# A nanobody against a RimI-like acetylase from Tolumonas

The starting design is a 118-residue nanobody that sits against its target, a ribosomal protein S18 acetylase RimI-like enzyme from Tolumonas, mainly through CDR3. Every structure and outcome here is a model's prediction, plausible but untested.

Target: MLSLMIIRAIKETDWPAILRIQNEVYPDIVPESEAVLRSKTKLGPTTCLTICDRQNNVAGYCLAHPWTQDPASLHSIYEMPSAPQLLYIHDMAIAPSYAGKRLGNRTLQYLQSWAKKHGYTTLSLVSLGQAVSYWQQHGFLHTGLQVDTDQYGEGASYMLKQI

Starting nanobody: QVQLQESGGGLVQAGGSLRLSCAASAAIFSNYAMGWYRQAPGKERAAAAAASTGGRTWAADSVKGRFTISRDNAKNTVYLQMNSLKPEDTAVYYCAALLIQFGSVDYWGQGTQVTVSS

Predicted structure:
């Protein structure tokens, strides 16, 4: 089963499935537009990923890119920073039909390997309140910095992992 | 201790119905999507249906139209209504509390046997 899933860069044909998965897994936040999500691929062309089976059915996606010490805002389009310091995980989501296959874990391992190969020693993200335990189990720690709870909801936290 | 408790399994003839229940602690129920997985003899455990905290539901293609998942927030209980049962539905059914964003399961029930005779 696990050997049948692949992780690859996002293709044009993946976007309808990516938008569907965003809506399925984030019922409590305003979904980001296609334009905003697509803009992340320009910041991270090799770290914006599709997880799919051998038939190209999309099981999940990840939007990650080099970034600065401060968290990015939701619903925003940015230019590449001049001196990125870490790999920022903007979004990672697994379709409910593919739950229980540890695909989030595999995707995070992929990103950690990519970061090490490219000289980054830190991963960062803003976790939704419900997701904090998942990221803590994978070695992410709270920073204590303020996050925009109007966008991210109650309990959201800016977290870092040293790799 | 016991954080998810399944009930309602048993023996049923093909074409029949069963309703599975899973009682959860309030902390689990309010913070997790709830789902049902099943493991048929000789096969891997597979997702059958799930319900988010917000009430959205999903069902696997093999059971779509026959199985319905629902949540009763007042009783901290999730149900699986299984109709038009087939011998292929014979499996141990497990309740699960999952982080739906990542498809990861933090808590499993002990399982309840469903046997569908032809």
């Amino acid at each position: 089963m696990l050997s049948l899933m692949i992780i690859r860069a996002i293709k044009e044909t993946d976007w309808p499935a990516i938008l569907r998965i965003q809506n399925e897994v984030y019922p409590d936040i305003v979904p980001e537009s296609e334009a905003v999500l697509r803009s992340k691929t320009k910041l991270g062309p090799t770290t914006c990923l599709t997880i799919c089976d051998r038939q190209n059915n999309v099981a999940g996606y990840c939007l990650a890119h080099p970034w600065t010490q401060d968290p990015a805002s939701l619903h925003s389009i940015y230019e590449m920073p001049s001196a990125p310091q870490l790999l920022y995980i903007h979004d990672m989501a697994i379709a409910p039909s593919y739950a229980g296959k540890r695909l989030g874990n595999r995707t995070l391992q992929y990103l950690q390997s990519w970061a090490k190969k490219h000289g980054y020693t830190t991963l960062s993200l803003v976790s939704l309140g419900q997701a904090v335990s998942y990221w803590q189990q994978h070695g992410f720690l709270h920073t204590g910095l303020q996050v925009d709870t109007d966008q991210y909801g109650e309990g959201a936290s800016y977290m870092l992992k040293q790799i | 201790q016991v954080q998810l408790q399944e009930s309602g399994g048993g023996l049923v003839q093909a074409g029949g119905s069963l309703r599975l229940s899973c009682a959860a602690s309030a902390a689990i129920f309010s913070n997790y999507a709830m789902g049902w997985y099943r493991q048929a003899p000789g096969k891997e455990r597979a997702a059958a249906a799930a319900a988010s905290t917000g009430g959205r539901t999903w069902a696997a293609d093999s059971v779509k139209g026959r199985f319905t998942i629902s949540r009763d927030n007042a009783k901290n209980t999730v149900y699986l209504q299984m109709n038009s049962l087939k011998p292929e539905d014979t499996a141990v059914y497990y309740c699960a509390a999952l982080l739906i964003q990542f498809g990861s399961v933090d808590y499993w029930g002990q399982g309840t046997q469903v046997t569908v005779s032809s």

Numbering is sequential along each chain, with no antibody scheme. The binder's CDR3 reaches the target's strand at M92 and I94, its helix around Y134, and nearby loops. From CDR2, R56 lies against target N23 and P27, and W58 against target P96 and S97. Each round modifies the running best, initially this design.

## The CDR3 tip

Round 1 makes F102→D, replacing a binder ring that rests against target A131, Y134 and W135. The variant scores far below the starting design. The model finds no reliable placement for it, probably because a carboxylate pays heavily to shed its water in such a nonpolar spot.

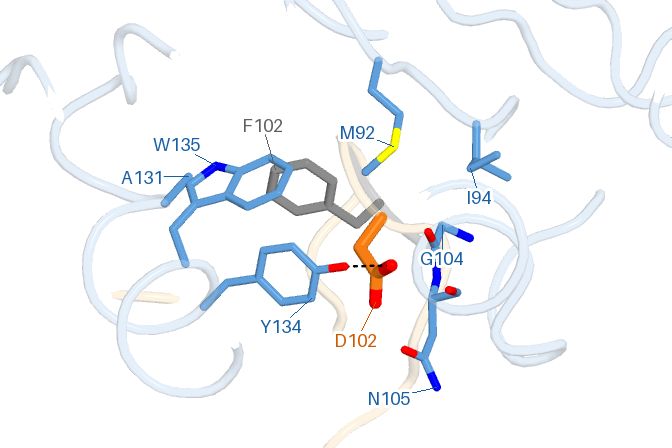
F102→D near target A131, Y134 and W135, with the old side chain gray, the new one orange and target residues blue. Only one of the repeated predictions is pictured each time, with dashes for its possible hydrogen bonds; the text goes by what most predictions agree on, which may be fewer bonds.

Round 2 combines I100→S, Q101→G, G103→P and D106→Y. Binder I100 lies on target P96, and Q101 hydrogen-bonds to target Y26 and the backbone of M92 and I94. Binder G103 makes a backbone hydrogen bond with target G100, while D106 only grazes target S133 and Q137.

This is a much poorer predicted binder, with no dependable pose. Glycine removes the glutamine's amide and proline has no backbone NH, but the blame cannot be assigned to one substitution.

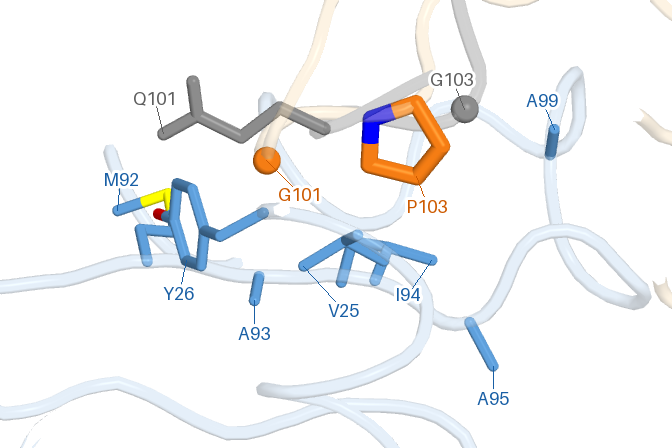
Q101→G and G103→P near target Y26, M92 and I94.

Round 3 tries F102→I, again replacing the ring beside target A131, Y134 and W135. It scores above the starting design and becomes the running best. Isoleucine packs only against Y134, and binder A47 gains contact with target S97. Staying hydrophobic probably explains why it is tolerated where aspartate was not, though the contacts don't explain its advantage over phenylalanine.

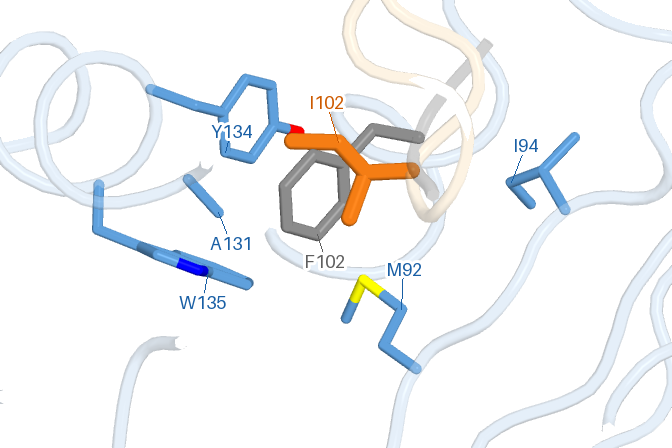
F102→I beside target A131, Y134 and W135.

Round 4 tests I100→S alone, at a binder residue that leans on target P96. The result is a far poorer predicted binder. Serine touches target V25 instead, and despite new contacts from binder Y37 and L99, neighbouring Q101 loses its hydrogen bonds to target Y26, M92 and I94. A large nonpolar side chain at 100 may help hold the loop where those bonds can form.

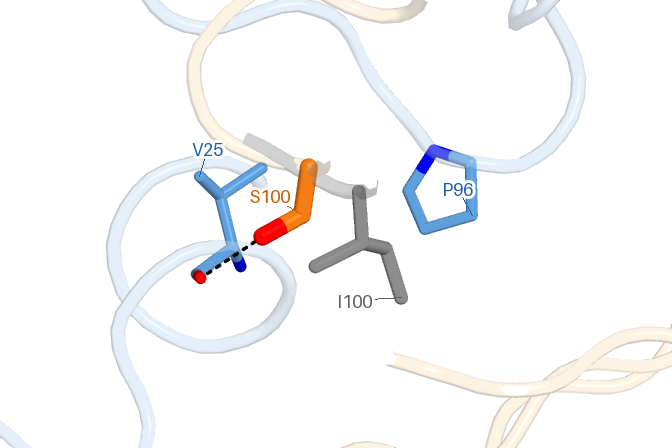
I100→S with target V25 and P96.

## CDR2 and the target's P27

In round 5, R56→H replaces a binder arginine that packs on target P27 and hydrogen-bonds to the backbone of N23. The design scores above the running best and takes its place, now carrying I102 and H56. Histidine keeps the P27 contact without the hydrogen bond. A compact ring may suit the proline's surface better than a long, flexible, charged chain.

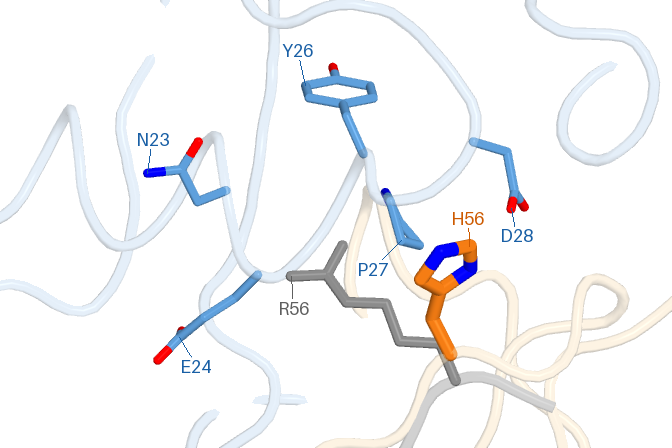
R56→H near target N23 and P27.

## CDR3 along the target's Y134 helix

Round 6 brings L98→V, L99→Q, G103→I and S104→W. Binder L98 brushes target A99, binder L99 and S104 both rest on target Y134, and binder G103 has its backbone bond to target G100.

Together they fall far below the running best, and no trustworthy pose emerges. Crowding from the larger residues at 103 and 104 is one possible cause, and lost nonpolar packing at 99 is another.

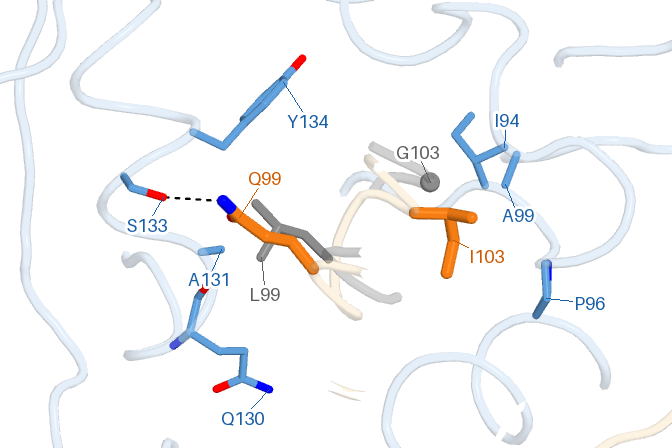
G103→I and L99→Q near target I94, A99 and Y134.

Round 7 makes D106→E, lengthening a binder acid that just reaches target S133. It scores level with the running best and is not kept. Glutamate skims target Y134 and Q137, while binder V105 loses contact with target G100. The position seems too peripheral for an extra methylene to matter.

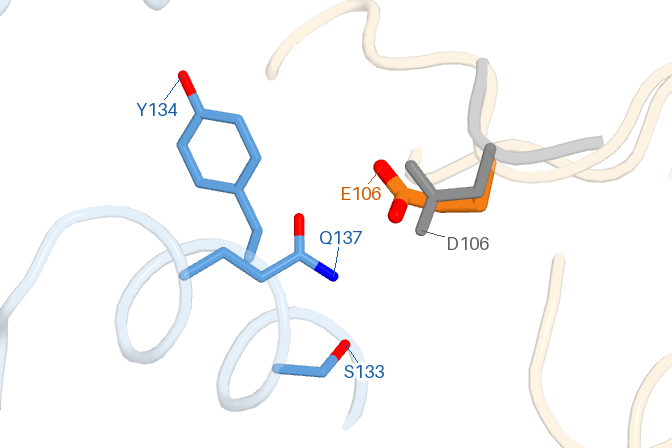
D106→E beside target S133, Y134 and Q137.

Round 8 introduces L99→W, where the binder's leucine packs on target Y134. This makes a much poorer predicted binder. Tryptophan spreads across target Q130, S133 and Y134, so the contacts don't explain the drop. The ring may be hard to accommodate alongside the loop's current residues.

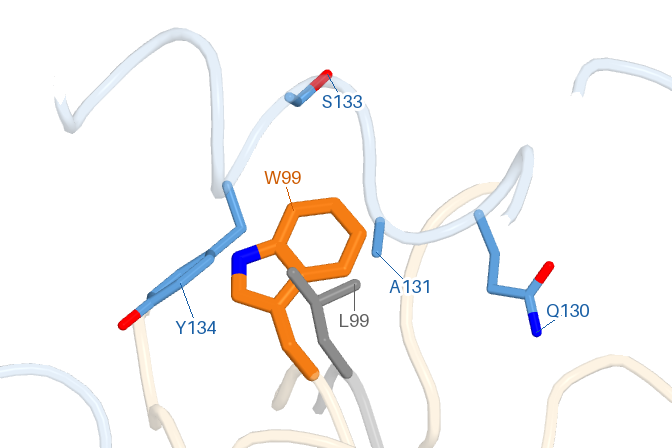
L99→W against target Q130, S133 and Y134.

## The target's strand and the binder's CDR1

Round 9 is Q101→M. The binder's glutamine packs against target Y26 and hydrogen-bonds to it and to the backbone of M92 and I94. Methionine scores far below the running best.

It packs on target Y26 and Q130 and keeps the backbone-to-backbone bond with I94, but the bonds to Y26 and M92 are gone. Similar size is apparently not enough: this site seems to need the amide, which can both donate and accept hydrogen bonds.

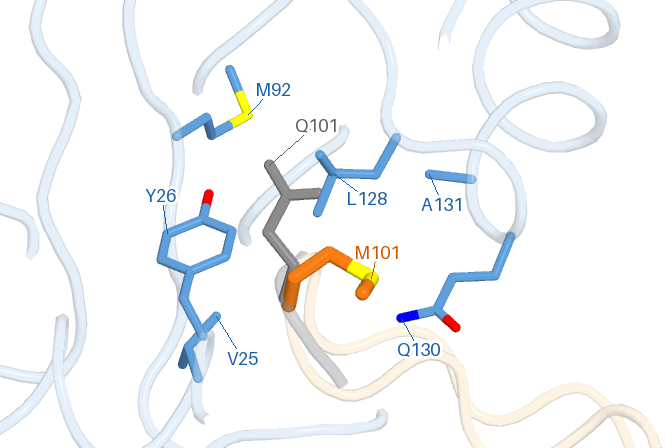
Q101→M among target Y26, M92 and Q130.

Round 10 moves to CDR1 with N31→S, at a binder residue with no persistent target contact. The prediction is essentially unchanged, so N31 stays. Serine also makes no lasting contact, which likely explains the tie. A distant hydrogen bond appears between binder E44 and the backbone of target L2, without evident benefit.

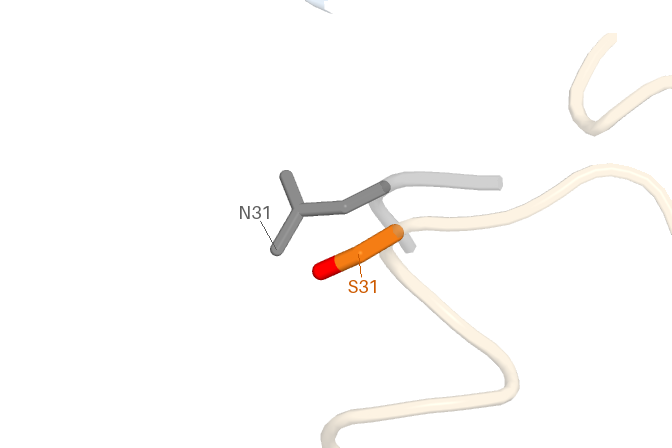
N31→S, with no target residue close enough to draw.

## Across the CDRs

Round 11 combines N31→Y, H56→K, I100→T and G103→P. Binder N31 is away from the target and H56 rests on target P27. Binder I100 now only brushes target V25, I94 and P96, and G103 bonds to the backbone of target G100.

The combination ranks far below the running best and cannot be placed with confidence. A smaller, polar residue at 100 recalls round 4, and proline could disturb the backbone at 103, but neither is isolated here.

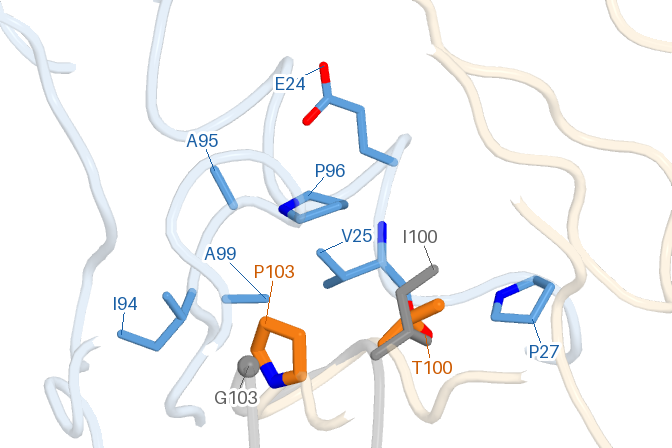
G103→P and I100→T near target V25, I94, P96 and A99.

Round 12 makes S52→T, L99→W, I100→W and I102→F. Binder S52 grazes target P27 and D28, L99 and I102 both pack on target Y134, and I100 lightly touches target V25, I94 and P96. This is a better predicted binder, and all four substitutions enter the running best.

Binder W100 packs on target V25 and P96 and hydrogen-bonds to the backbone of E24 and V25. The restored F102 meets target M92, A131, Y134 and W135, while W99 lies on target S133 and Y134. T52 has no steady contact. Elsewhere, binder Q101 gains packing on target V25, and binder A47, W58 and V105 each give up some packing.

Tryptophan plausibly suits position 100 because it offers both a broad nonpolar face and an NH donor. Still, no single substitution can take the credit. W99 was harmful alone and F102 had trailed isoleucine, so their value probably depends on their neighbours.

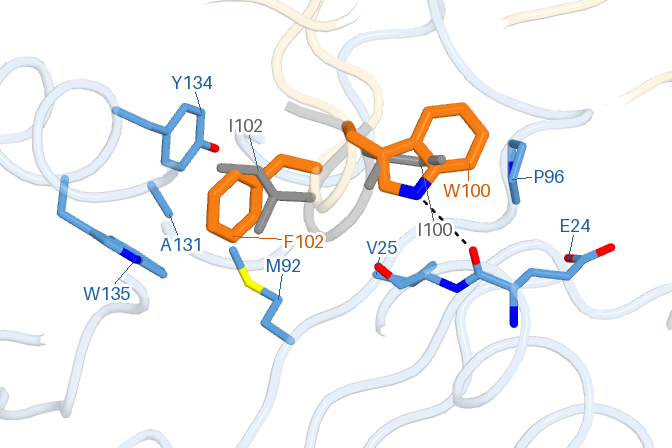
I102→F and I100→W among target E24, V25, P96, Y134 and W135.

Round 13 retries D106→E in the new loop, where the binder's aspartate sits just within reach of target Q137. It ties with the running best and is left out. Glutamate hydrogen-bonds to Q137, and binder W99 to target S133. Bonds at the edge of an interface may gain little over bonds to water.

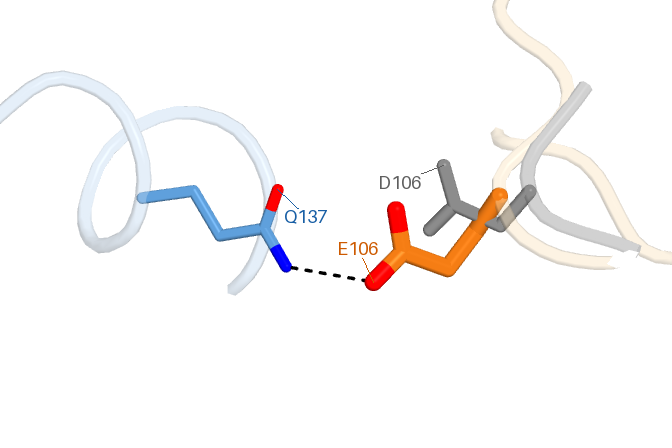
D106→E next to target Q137.

Round 14 applies H56→I, W100→N, F102→I and G103→F. Binder H56 touches target P27, W100 holds target E24, V25 and P96, F102 fills the site between target M92 and W135, and G103 bonds to target G100.

A far poorer predicted binder results, without a credible pose. Isoleucine at 102 worked in an earlier loop, so suspicion falls more on shrinking 100 or enlarging 103, though the effects cannot be separated.

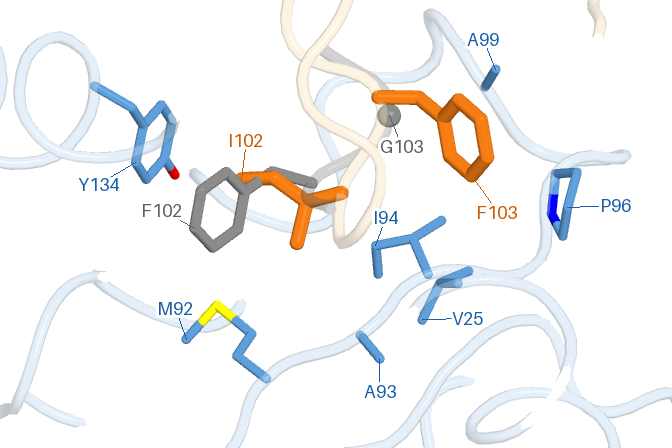
F102→I and G103→F near target M92, I94, P96 and Y134.

Round 15 repeats N31→S, with the binder's asparagine still clear of the target. It scores about the same as the running best and is not adopted. Serine again finds no stable partner, as expected outside the interface.

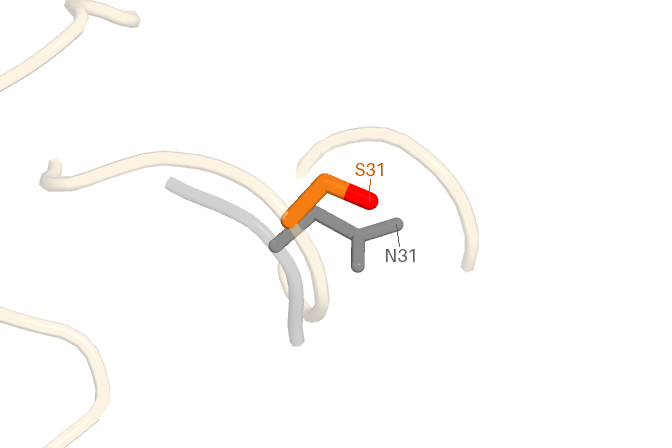
N31→S in CDR1, with no target residue near enough to show.

## CDR3's polar contacts and flanks

Round 16 makes H56→R, W99→I, Q101→E and D106→Y. Binder H56 rests on target P27, W99 rests on target S133 and Y134, and D106 grazes target Q137. Binder Q101 has its bonds to target Y26, M92 and I94. The variant scores far below the running best.

Arginine forms a salt bridge with target D28, isoleucine packs on target A131 and Y134, and tyrosine packs on Y134 and bonds to Q137. Glutamate keeps the I94 backbone bond and adds one to target Q130, but loses those to Y26 and M92. Binder W100 also loses its bond to target V25. A charged glutamate cannot donate hydrogen bonds as glutamine does, which fits the methionine result, although the other substitutions may contribute.

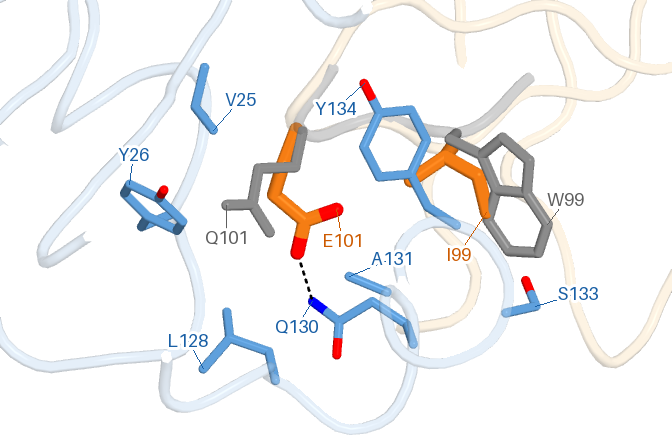
Q101→E and W99→I near target Y26, Q130, A131 and Y134.

Round 17 tests S104→N, where the binder's serine lightly touches target N105 and Y134. It is neither a better nor a poorer predicted binder, so serine remains. Asparagine packs on target R102 and N105 and hydrogen-bonds to target G104 and N105, while binder F102 gains a backbone bond to target G104. The cost of desolvating these polar groups may cancel the gain.

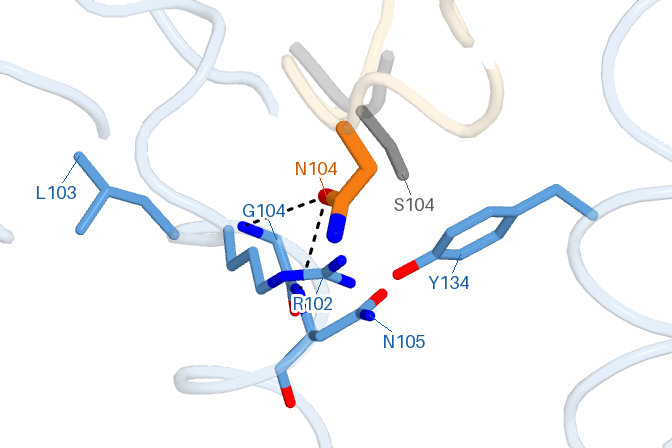
S104→N beside target R102, G104 and N105.

## What this target wants from a binder

The best design overall comes from round 12 and differs from the start by S52→T, R56→H, L99→W and I100→W. It is a far better predicted binder than the starting design, with a confidently modelled interface.

Final nanobody: QVQLQESGGGLVQAGGSLRLSCAASAAIFSNYAMGWYRQAPGKERAAAAAATTGGHTWAADSVKGRFTISRDNAKNTVYLQMNSLKPEDTAVYYCAALWWQFGSVDYWGQGTQVTVSS

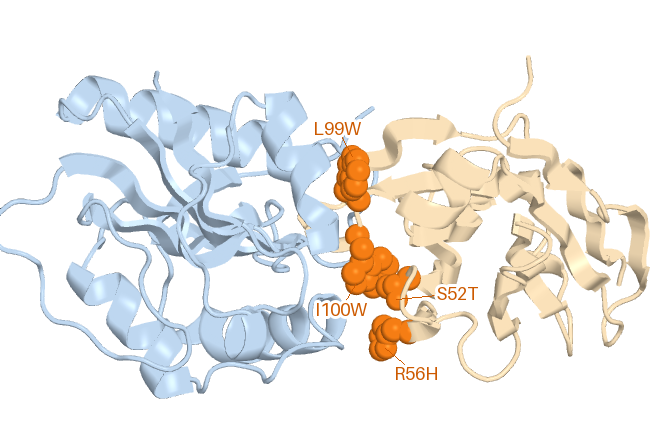
The whole final complex, with the target pale blue, the binder pale orange and side chains that differ from the start as orange spheres.

The predictions favor an interface carried by binder positions 99 to 103. Position 101 wants glutamine, whose amide bonds to target Y26 and the M92 backbone. Position 100 wants a large nonpolar residue over target V25 and P96, and the best design uses tryptophan. Position 102 wants a hydrophobe against target Y134, with isoleucine or phenylalanine depending on the surrounding loop. Tryptophan at 99 is supported only together with the other round 12 substitutions.

Glycine is the cautious choice at binder 103, since every replacement scored far lower, though none was tested alone. In CDR2, histidine at 56 is favored over arginine against target P27. Binder W58 adds support at target E24, P96 and S97, as do framework Y37 at target A99 and E44 at target S3 and K101.

The predictions argue against an acid at binder 102, a small polar residue at 100, and loss of the amide at 101. Conservative substitutions at binder 31, 104 and 106 make little predicted difference, even when they add hydrogen bonds.